The target was the UspA domain-containing protein from Acinetobacter rudis.

Target sequence: MSFEHLLFVIDDDQVSPTAIHHVTQLALAFNSRLTLMSVVSIDPFFAVEFYKIAPSFTQYLLKTEAKILAQLTILKHQMLQQGILNIHTKVIHDLPIATGVLTVADEINADLIIVAAKNRNSLKKILAGSTPNAVLAISPLPVMVIN

Starting minibinder sequence: NSIIFIIKAAAPVDVDIDSLDDGTVEVEVKTKNSEETRKYDEKEYKIVIVEVDKDGNITFTPIKK

Folding the sequences together gives this model.
């Protein structure tokens, strides 16, 4: 198991401080290259697919990407101040999210994929539609899940 | 929640992780052939490695703090 190139997947607009702490500690300990990534989801528009050619749809995608990139840039800055020297951001438009994650992992030669598990009560443990499980279903790489 | 799960899977796997009110974390791992559940005390363990081989056999390796 190698920790030279870490891919940290941000699929929520709020990243757990615990997850940030663990990723930061791991990257510092191994002097890792770190890539922060997010996926701009277009799934909410599949039912209105005909609106993709409208200028308002293009503007929606541009604004959504800019917001996500701004959030990643803030996180990058925080982690740089903790001493991580080689950190990058990546925003992609790909669905399903797991396909996008593995595409980026291959492009950067990642050796570990890191995802945060969301808190769930026991009533929800039957459904496996979360990002960690979607990645685990197709990942040839180790997956670190932080809950 | 302080337990980190590292999953190395050579076969399709479905993982469900729940933090319980008593300070334990429950992990359930499903393959096409197997389903296993473990509970770990957050005060005792830092990392749990879960390995799934090509046949769907599941191995849990807890690492103490």
């Amino acid at each position: 198991m190698s920790f030279e190139h870490l891919l940290f997947v941000i699929d929520d607009d709020q990243v757990s401080p615990t997850a940030i702490h663990h990723v930061t500690q791991l990257a510092l300990a191994f002097n890792s290259r770190l890539t922060l990534m997010s996926v701009v989801s277009i799934d909410p528009f599949f039912a209105v697919e005909f609106y993709k050619i409208a200028p308002s749809f293009t503007q929606y995608l541009l604004k959504t990407e800019a917001k996500i990139l701004a959030q990643l840039t803030i996180l990058k800055h925080q982690m740089l101040q903790q001493g991580i020297l080689n950190i990058h951001t990546k925003v992609i438009h790909d669905l399903p999210i797991a396909t996008g994650v593995l595409t980026v992992a291959d492009e950067i030669n990642a050796d570990l994929i890191i995802v945060a598990a969301k808190n769930r009560n026991s009533l929800k443990k039957i459904l496996a539609g979360s990002t960690p499980n979607a990645v685990l279903a197709i990942s040839p790489l180790p997956v670190m899940v932080i809950n | 929640n302080s337990i980190i799960f590292i999953i190395k899977a050579a076969a399709p796997v479905d993982v469900d992780i729940d933090s319980l009110d008593d300070g334990t974390v429950e992990v359930e791992v499903k393959t096409k052939n197997s389903e296993e559940t473990r509970k770990y005390d957050e005060k005792e363990y830092k990392i749990v490695i879960v390995e799934v081989d090509k046949d769907g056999n599941i191995t849990f390796t807890p690492i103490k703090k």

Every structure, and every verdict on whether binding rose, fell or held, came from computation rather than measurement.

## Design 1: I3K/D18E

With I3K/D18E, predicted binding was essentially that of the parent, meaning the best design so far, here the starting one. On the binder's first strand, K3 made a backbone hydrogen bond to target N147, which I3 had only grazed. On the second strand, the longer E18 settled against target S122 and L123. These contacts brought no clear advantage, and neither mutation was kept.

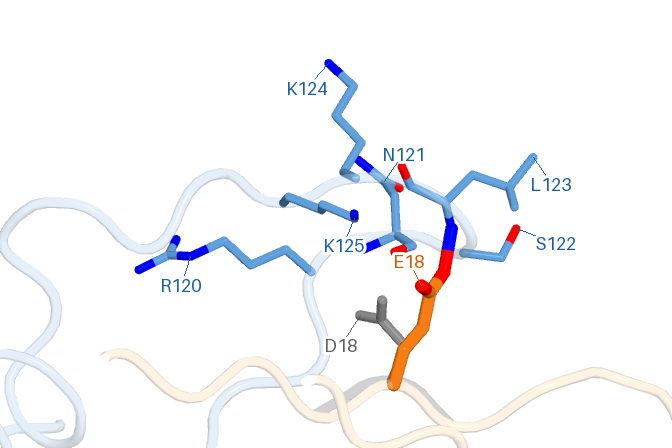
D18E beside target residues R120 to K125, with the old side chain gray, the new one orange and the target's residues blue. Only one of the repeated predictions is pictured each time, with dashes for its possible hydrogen bonds; some don't hold up in repeat predictions, and the text doesn't count them.

## Design 2: F5A/E26M

The F5A/E26M design was predicted to bind more weakly, and could not be placed reliably on the target. Binder F5 had paired with target V145 through its backbone, while E26, on the third strand, had no consistent contact. Alanine can make the same backbone bond but favors strands less, which may have mattered, although E26M could also have contributed.

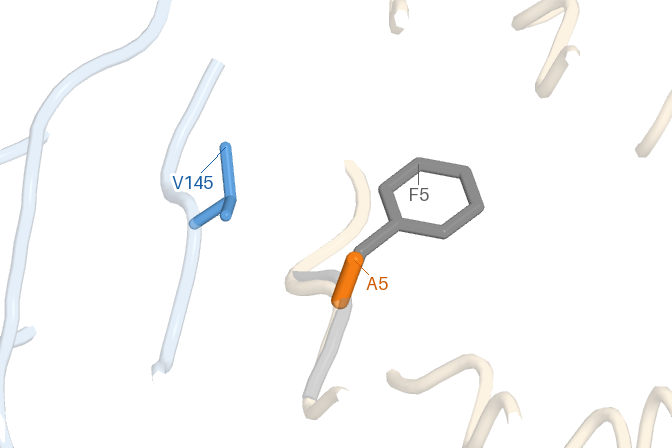
F5A next to target V145.

## Design 3: F5Y/I7M/S19T

Weaker binding was predicted for F5Y/I7M/S19T, whose position on the target was uncertain. In the parent, binder F5 and I7 formed backbone bonds to target V145 and V143, I7 leaned on L136 and V145, and S19 hydrogen-bonded to N147. Flexible methionine may have fitted the hydrophobic patch less well than isoleucine, but no mutation could be singled out.

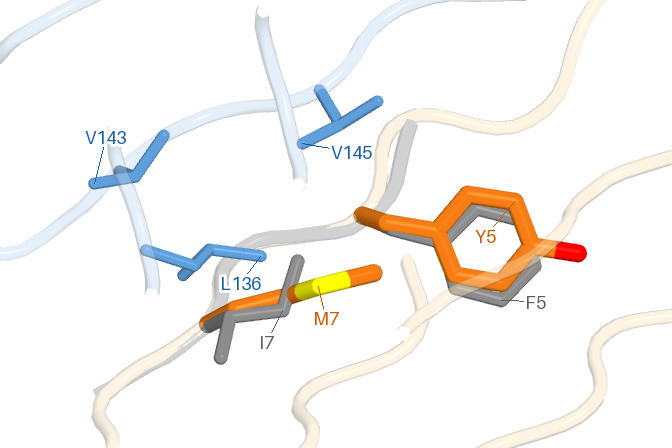
I7M and F5Y with target L136, V143 and V145.

## Design 4: I17Y/E28K

I17Y/E28K was expected to bind more weakly, and yielded no dependable model of the complex. Binder I17 had rested against target V145 and N147, where a tyrosine ring might have been too bulky. E28 had no regular contact with the target, though reversing its charge could have affected the binder itself.

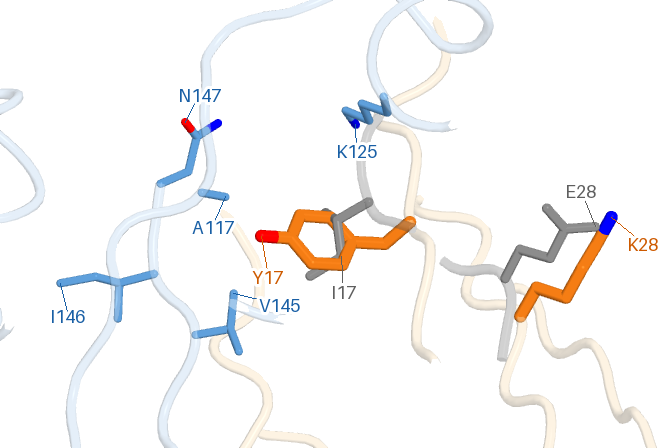
I17Y and E28K, shown with target K125, V145 and N147.

## Design 5: D14R

The single mutation D14R was predicted to make the binder bind more tightly. On the second strand, D14 had hydrogen-bonded to target helix residue N133, whereas R14 lay against A128 in a nearby loop. Arginine's long side chain perhaps offered more reach and packing surface than aspartate. This design became the parent.

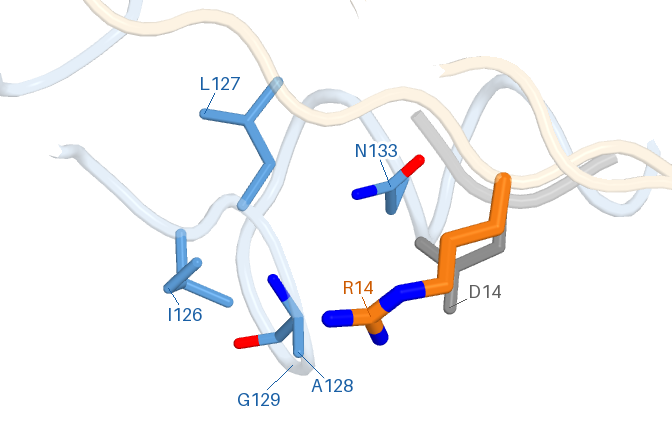
D14R near target A128 and N133.

## Design 6: K8W/S19H

For K8W/S19H, the prediction was weaker binding. Binder W8 retained lysine's contact with target P142 and added M1, while H19, like the serine in this parent, only skimmed the target. Elsewhere, binder I6 lost target M1, I17 lost V145, and D21 lost its hydrogen bond to S122. The larger side chains may have cost more around them than they gained.

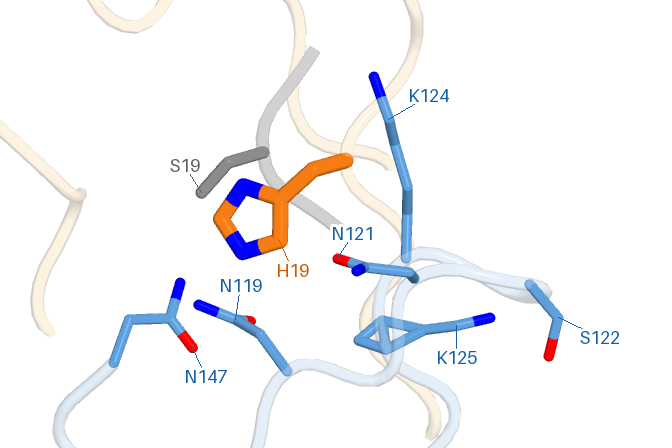
S19H among target N119, S122, K124 and N147.

## Design 7: I7K/L20V/D21R

I7K/L20V/D21R was predicted to bind much more weakly, with no trustworthy placement on the target. Binder I7 had nestled against target L136, so lysine would have brought a charge to a hydrophobic patch, a plausible cause. However, D21R also replaced the binder loop residue that hydrogen-bonded to target S122. L20 had made only glancing contact.

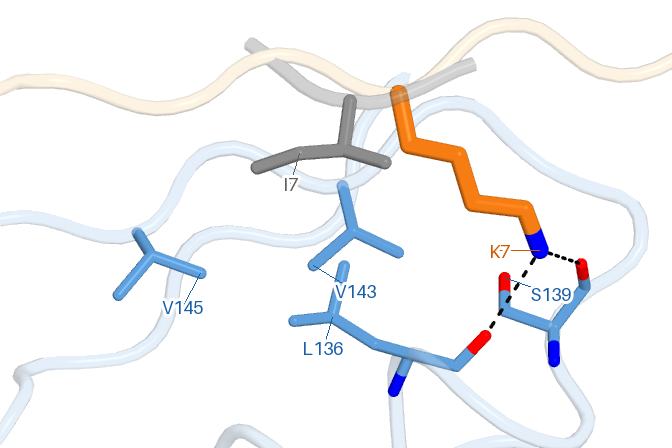
I7K facing target L136, V143 and V145.

## Design 8: I6D/V15T

Far weaker binding was also predicted for I6D/V15T, and the modelled complex was unreliable. Binder I6 had lain against target M1 and M144, while V15 touched L136 and made a backbone hydrogen bond to N133. Both mutations put polar groups at hydrophobic contacts, and aspartate also suits strands poorly. Either could have caused the drop.

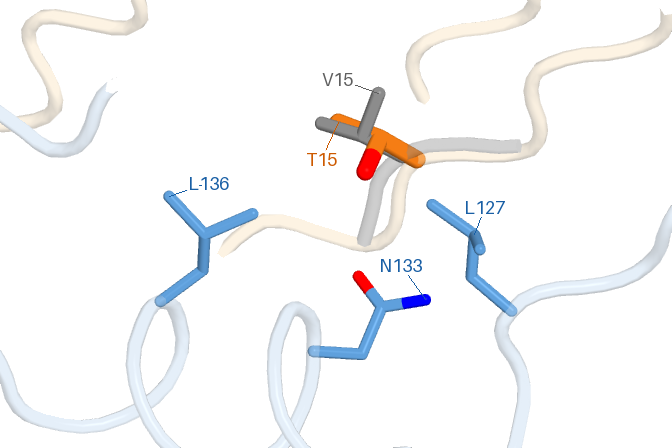
V15T, laid onto the earlier design's pose, with target L127, N133 and L136.

## Design 9: I17L/D18E

I17L/D18E left predicted binding about unchanged. Binder L17 only brushed target V145, which isoleucine had pressed against. E18 stayed on target K125 but lacked aspartate's hydrogen bond to its backbone. Binder S2 gained a hydrogen bond to target H22 as D21 lost its bond to S122. Gains and losses apparently balanced, and the parent stayed.

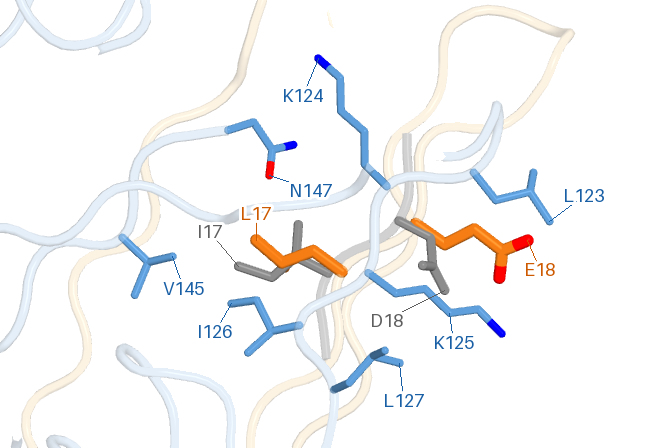
I17L and D18E with target K125, I126, V145 and N147.

## Design 10: I17E/D21T

The I17E/D21T design was predicted to bind more weakly. Binder E17 traded packing against target V145 for hydrogen bonds to N147 and, through backbone, R120, while T21 gave up the bond to S122. Binder I4 gained target I146 and D16 bonded to N133, but R14 left A128 and D18 left K125. The new contacts seemingly did not repay those lost.

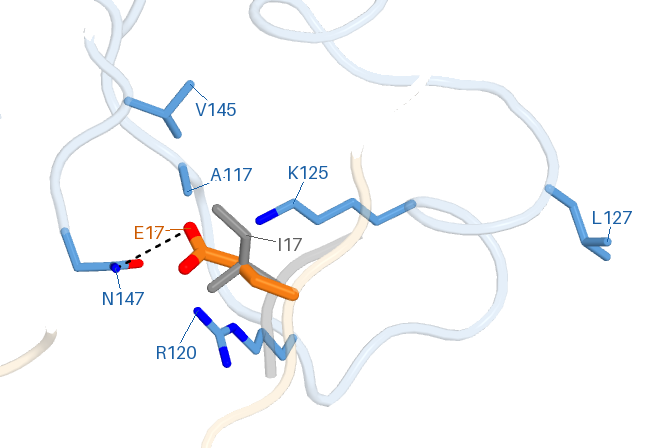
I17E near target R120, V145 and N147.

## Design 11: V15L/D18S

Tighter binding was predicted for V15L/D18S. Binder L15 preserved the backbone bond to target N133 and the contact with L136, and also reached V145. Position 18 moved from target K125 to K124, binder I4 picked up I146, and D21 lost S122. Leucine's fuller coverage of the hydrophobic patch was a likely benefit, though it was never tested alone. Both mutations were carried forward.

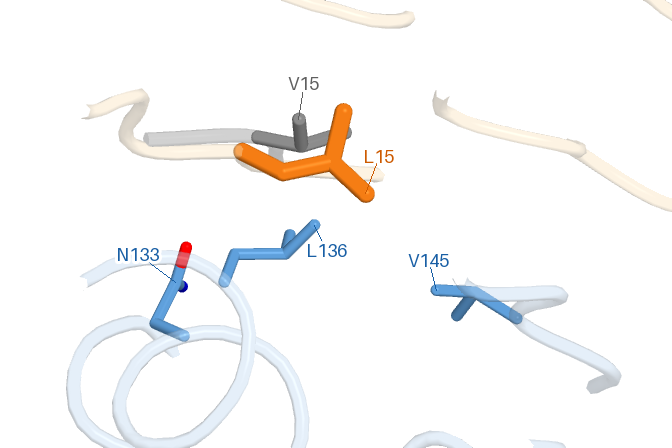
V15L with target N133, L136 and V145.

## Design 12: I4F/I6E/S19Y

I4F/I6E/S19Y was expected to bind much more weakly, and no credible binding arrangement emerged. Binder I4 had packed against target H22, M144 and I146, and I6 against M1 and M144, whereas S19 had hardly engaged. As in design 8, an acid at position 6 probably clashed with the nonpolar methionines, although either new ring might have crowded the interface.

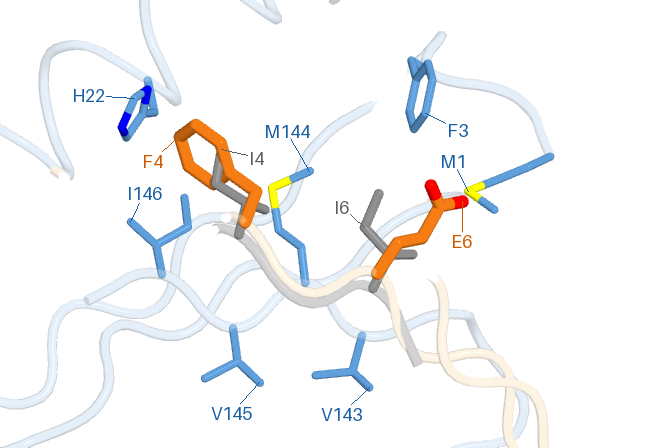
I4F and I6E, laid onto the earlier design's pose, with target M1, H22, M144 and I146.

## Design 13: S19D

On its own, S19D made little difference to predicted binding. Binder S19 had only grazed target L123 and K124. Aspartate settled against I126, but binder I17 came away from V145, perhaps cancelling any benefit. The mutation was not retained.

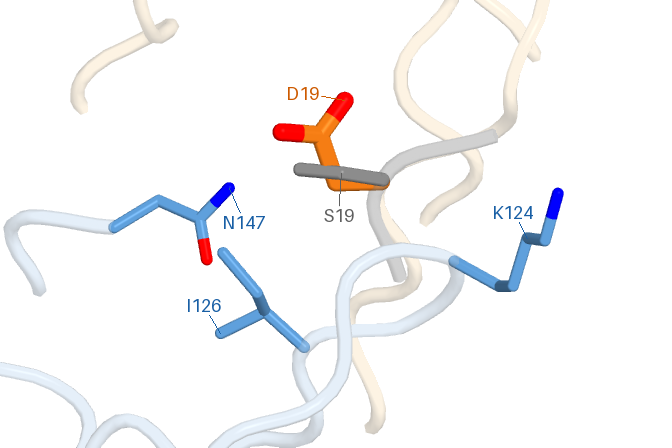
S19D with target K124, I126 and N147.

## Design 14: F5M/I6L/I7F

The first-strand mutations F5M/I6L/I7F gave a design predicted to bind more tightly. Binder M5 maintained the backbone bond to target V145, and L6 still touched M1 and M144. F7 kept its backbone bond to V143 and extended its packing from L136 to V143 and V145, while I17 lost V145. The ring plausibly filled this patch better, but the mutations were not tested separately. All three entered the new parent.

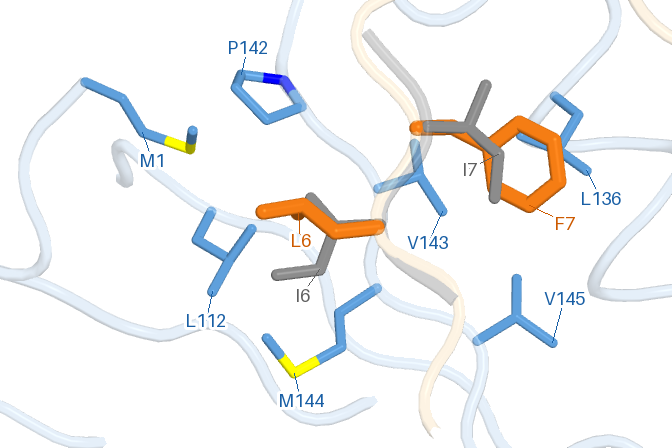
I7F and I6L with target M1, L136, V143, M144 and V145.

## Design 15: M5W/S18E/S19D

Predicted binding held roughly level with M5W/S18E/S19D. Binder W5 added side-chain packing to the backbone bond with target V145. E18 loosened the contact serine had made with target K124, and D19 only skimmed K124 and N147. The acids thus found no firm partner, despite the nearby lysine, and the parent was retained.

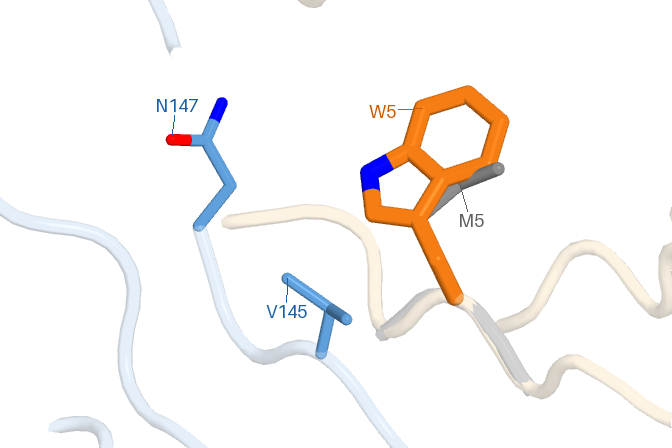
M5W beside target V145 and N147.

## Design 16: S19D

Made alone on this parent, S19D was predicted to bind far more weakly, leaving the binder's placement in doubt. Binder S19 had only light contact with target K124, which did not explain such a drop. Since the mutation was tolerated in designs 13 and 15, its effect may depend on the surrounding sequence.

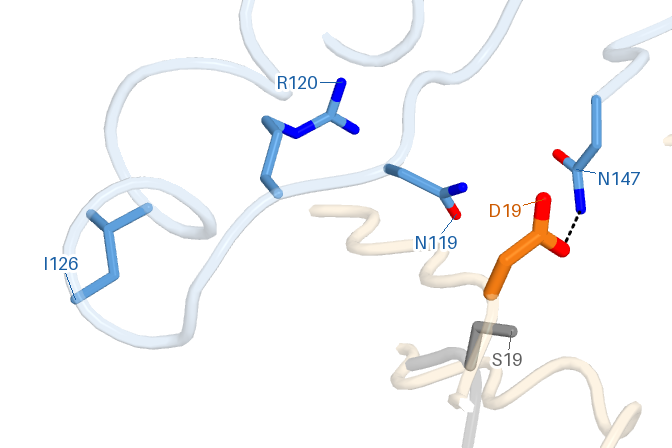
S19D with target N119, R120, I126 and N147.

## What the predictions favored

Design 14 was the best overall. It carried F5M/I6L/I7F/D14R/V15L/D18S, had a confidently modelled interface, and was predicted to bind far more tightly than the starting design.

Final sequence: NSIIMLFKAAAPVRLDISSLDDGTVEVEVKTKNSEETRKYDEKEYKIVIVEVDKDGNITFTPIKK

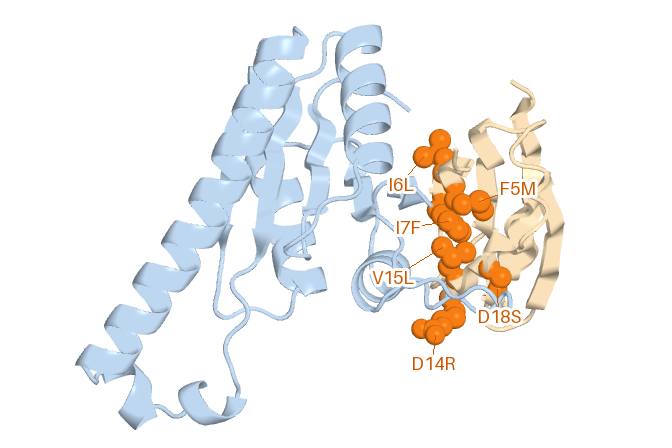
The whole final complex, with the target pale blue, the binder pale orange and the side chains that differ from the start as orange spheres.

The predictions favored a binder strand paired with the target's last strand, through backbone bonds from positions 5 and 7 to target V145 and V143, with hydrophobic side chains around it. These were isoleucine at 4 against target H22, M144 and I146, leucine or isoleucine at 6 against M1 and M144, and phenylalanine at 7 with leucine at 15 over L136 and V145. Position 5 accepted phenylalanine, methionine or tryptophan.

On the binder's second strand, arginine at 14, finally resting on target N133, was the only gain traced to a single mutation. Position 17 suited isoleucine or leucine, and serine served at 18 beside target K124, which also formed a salt bridge with binder E26.

The predictions argued most strongly against charge at binder positions 6 and 7, and more tentatively against threonine at 15 and tyrosine or glutamate at 17, though all came with other mutations. No replacement at 19 brought a predicted gain, so serine remained the safest choice there.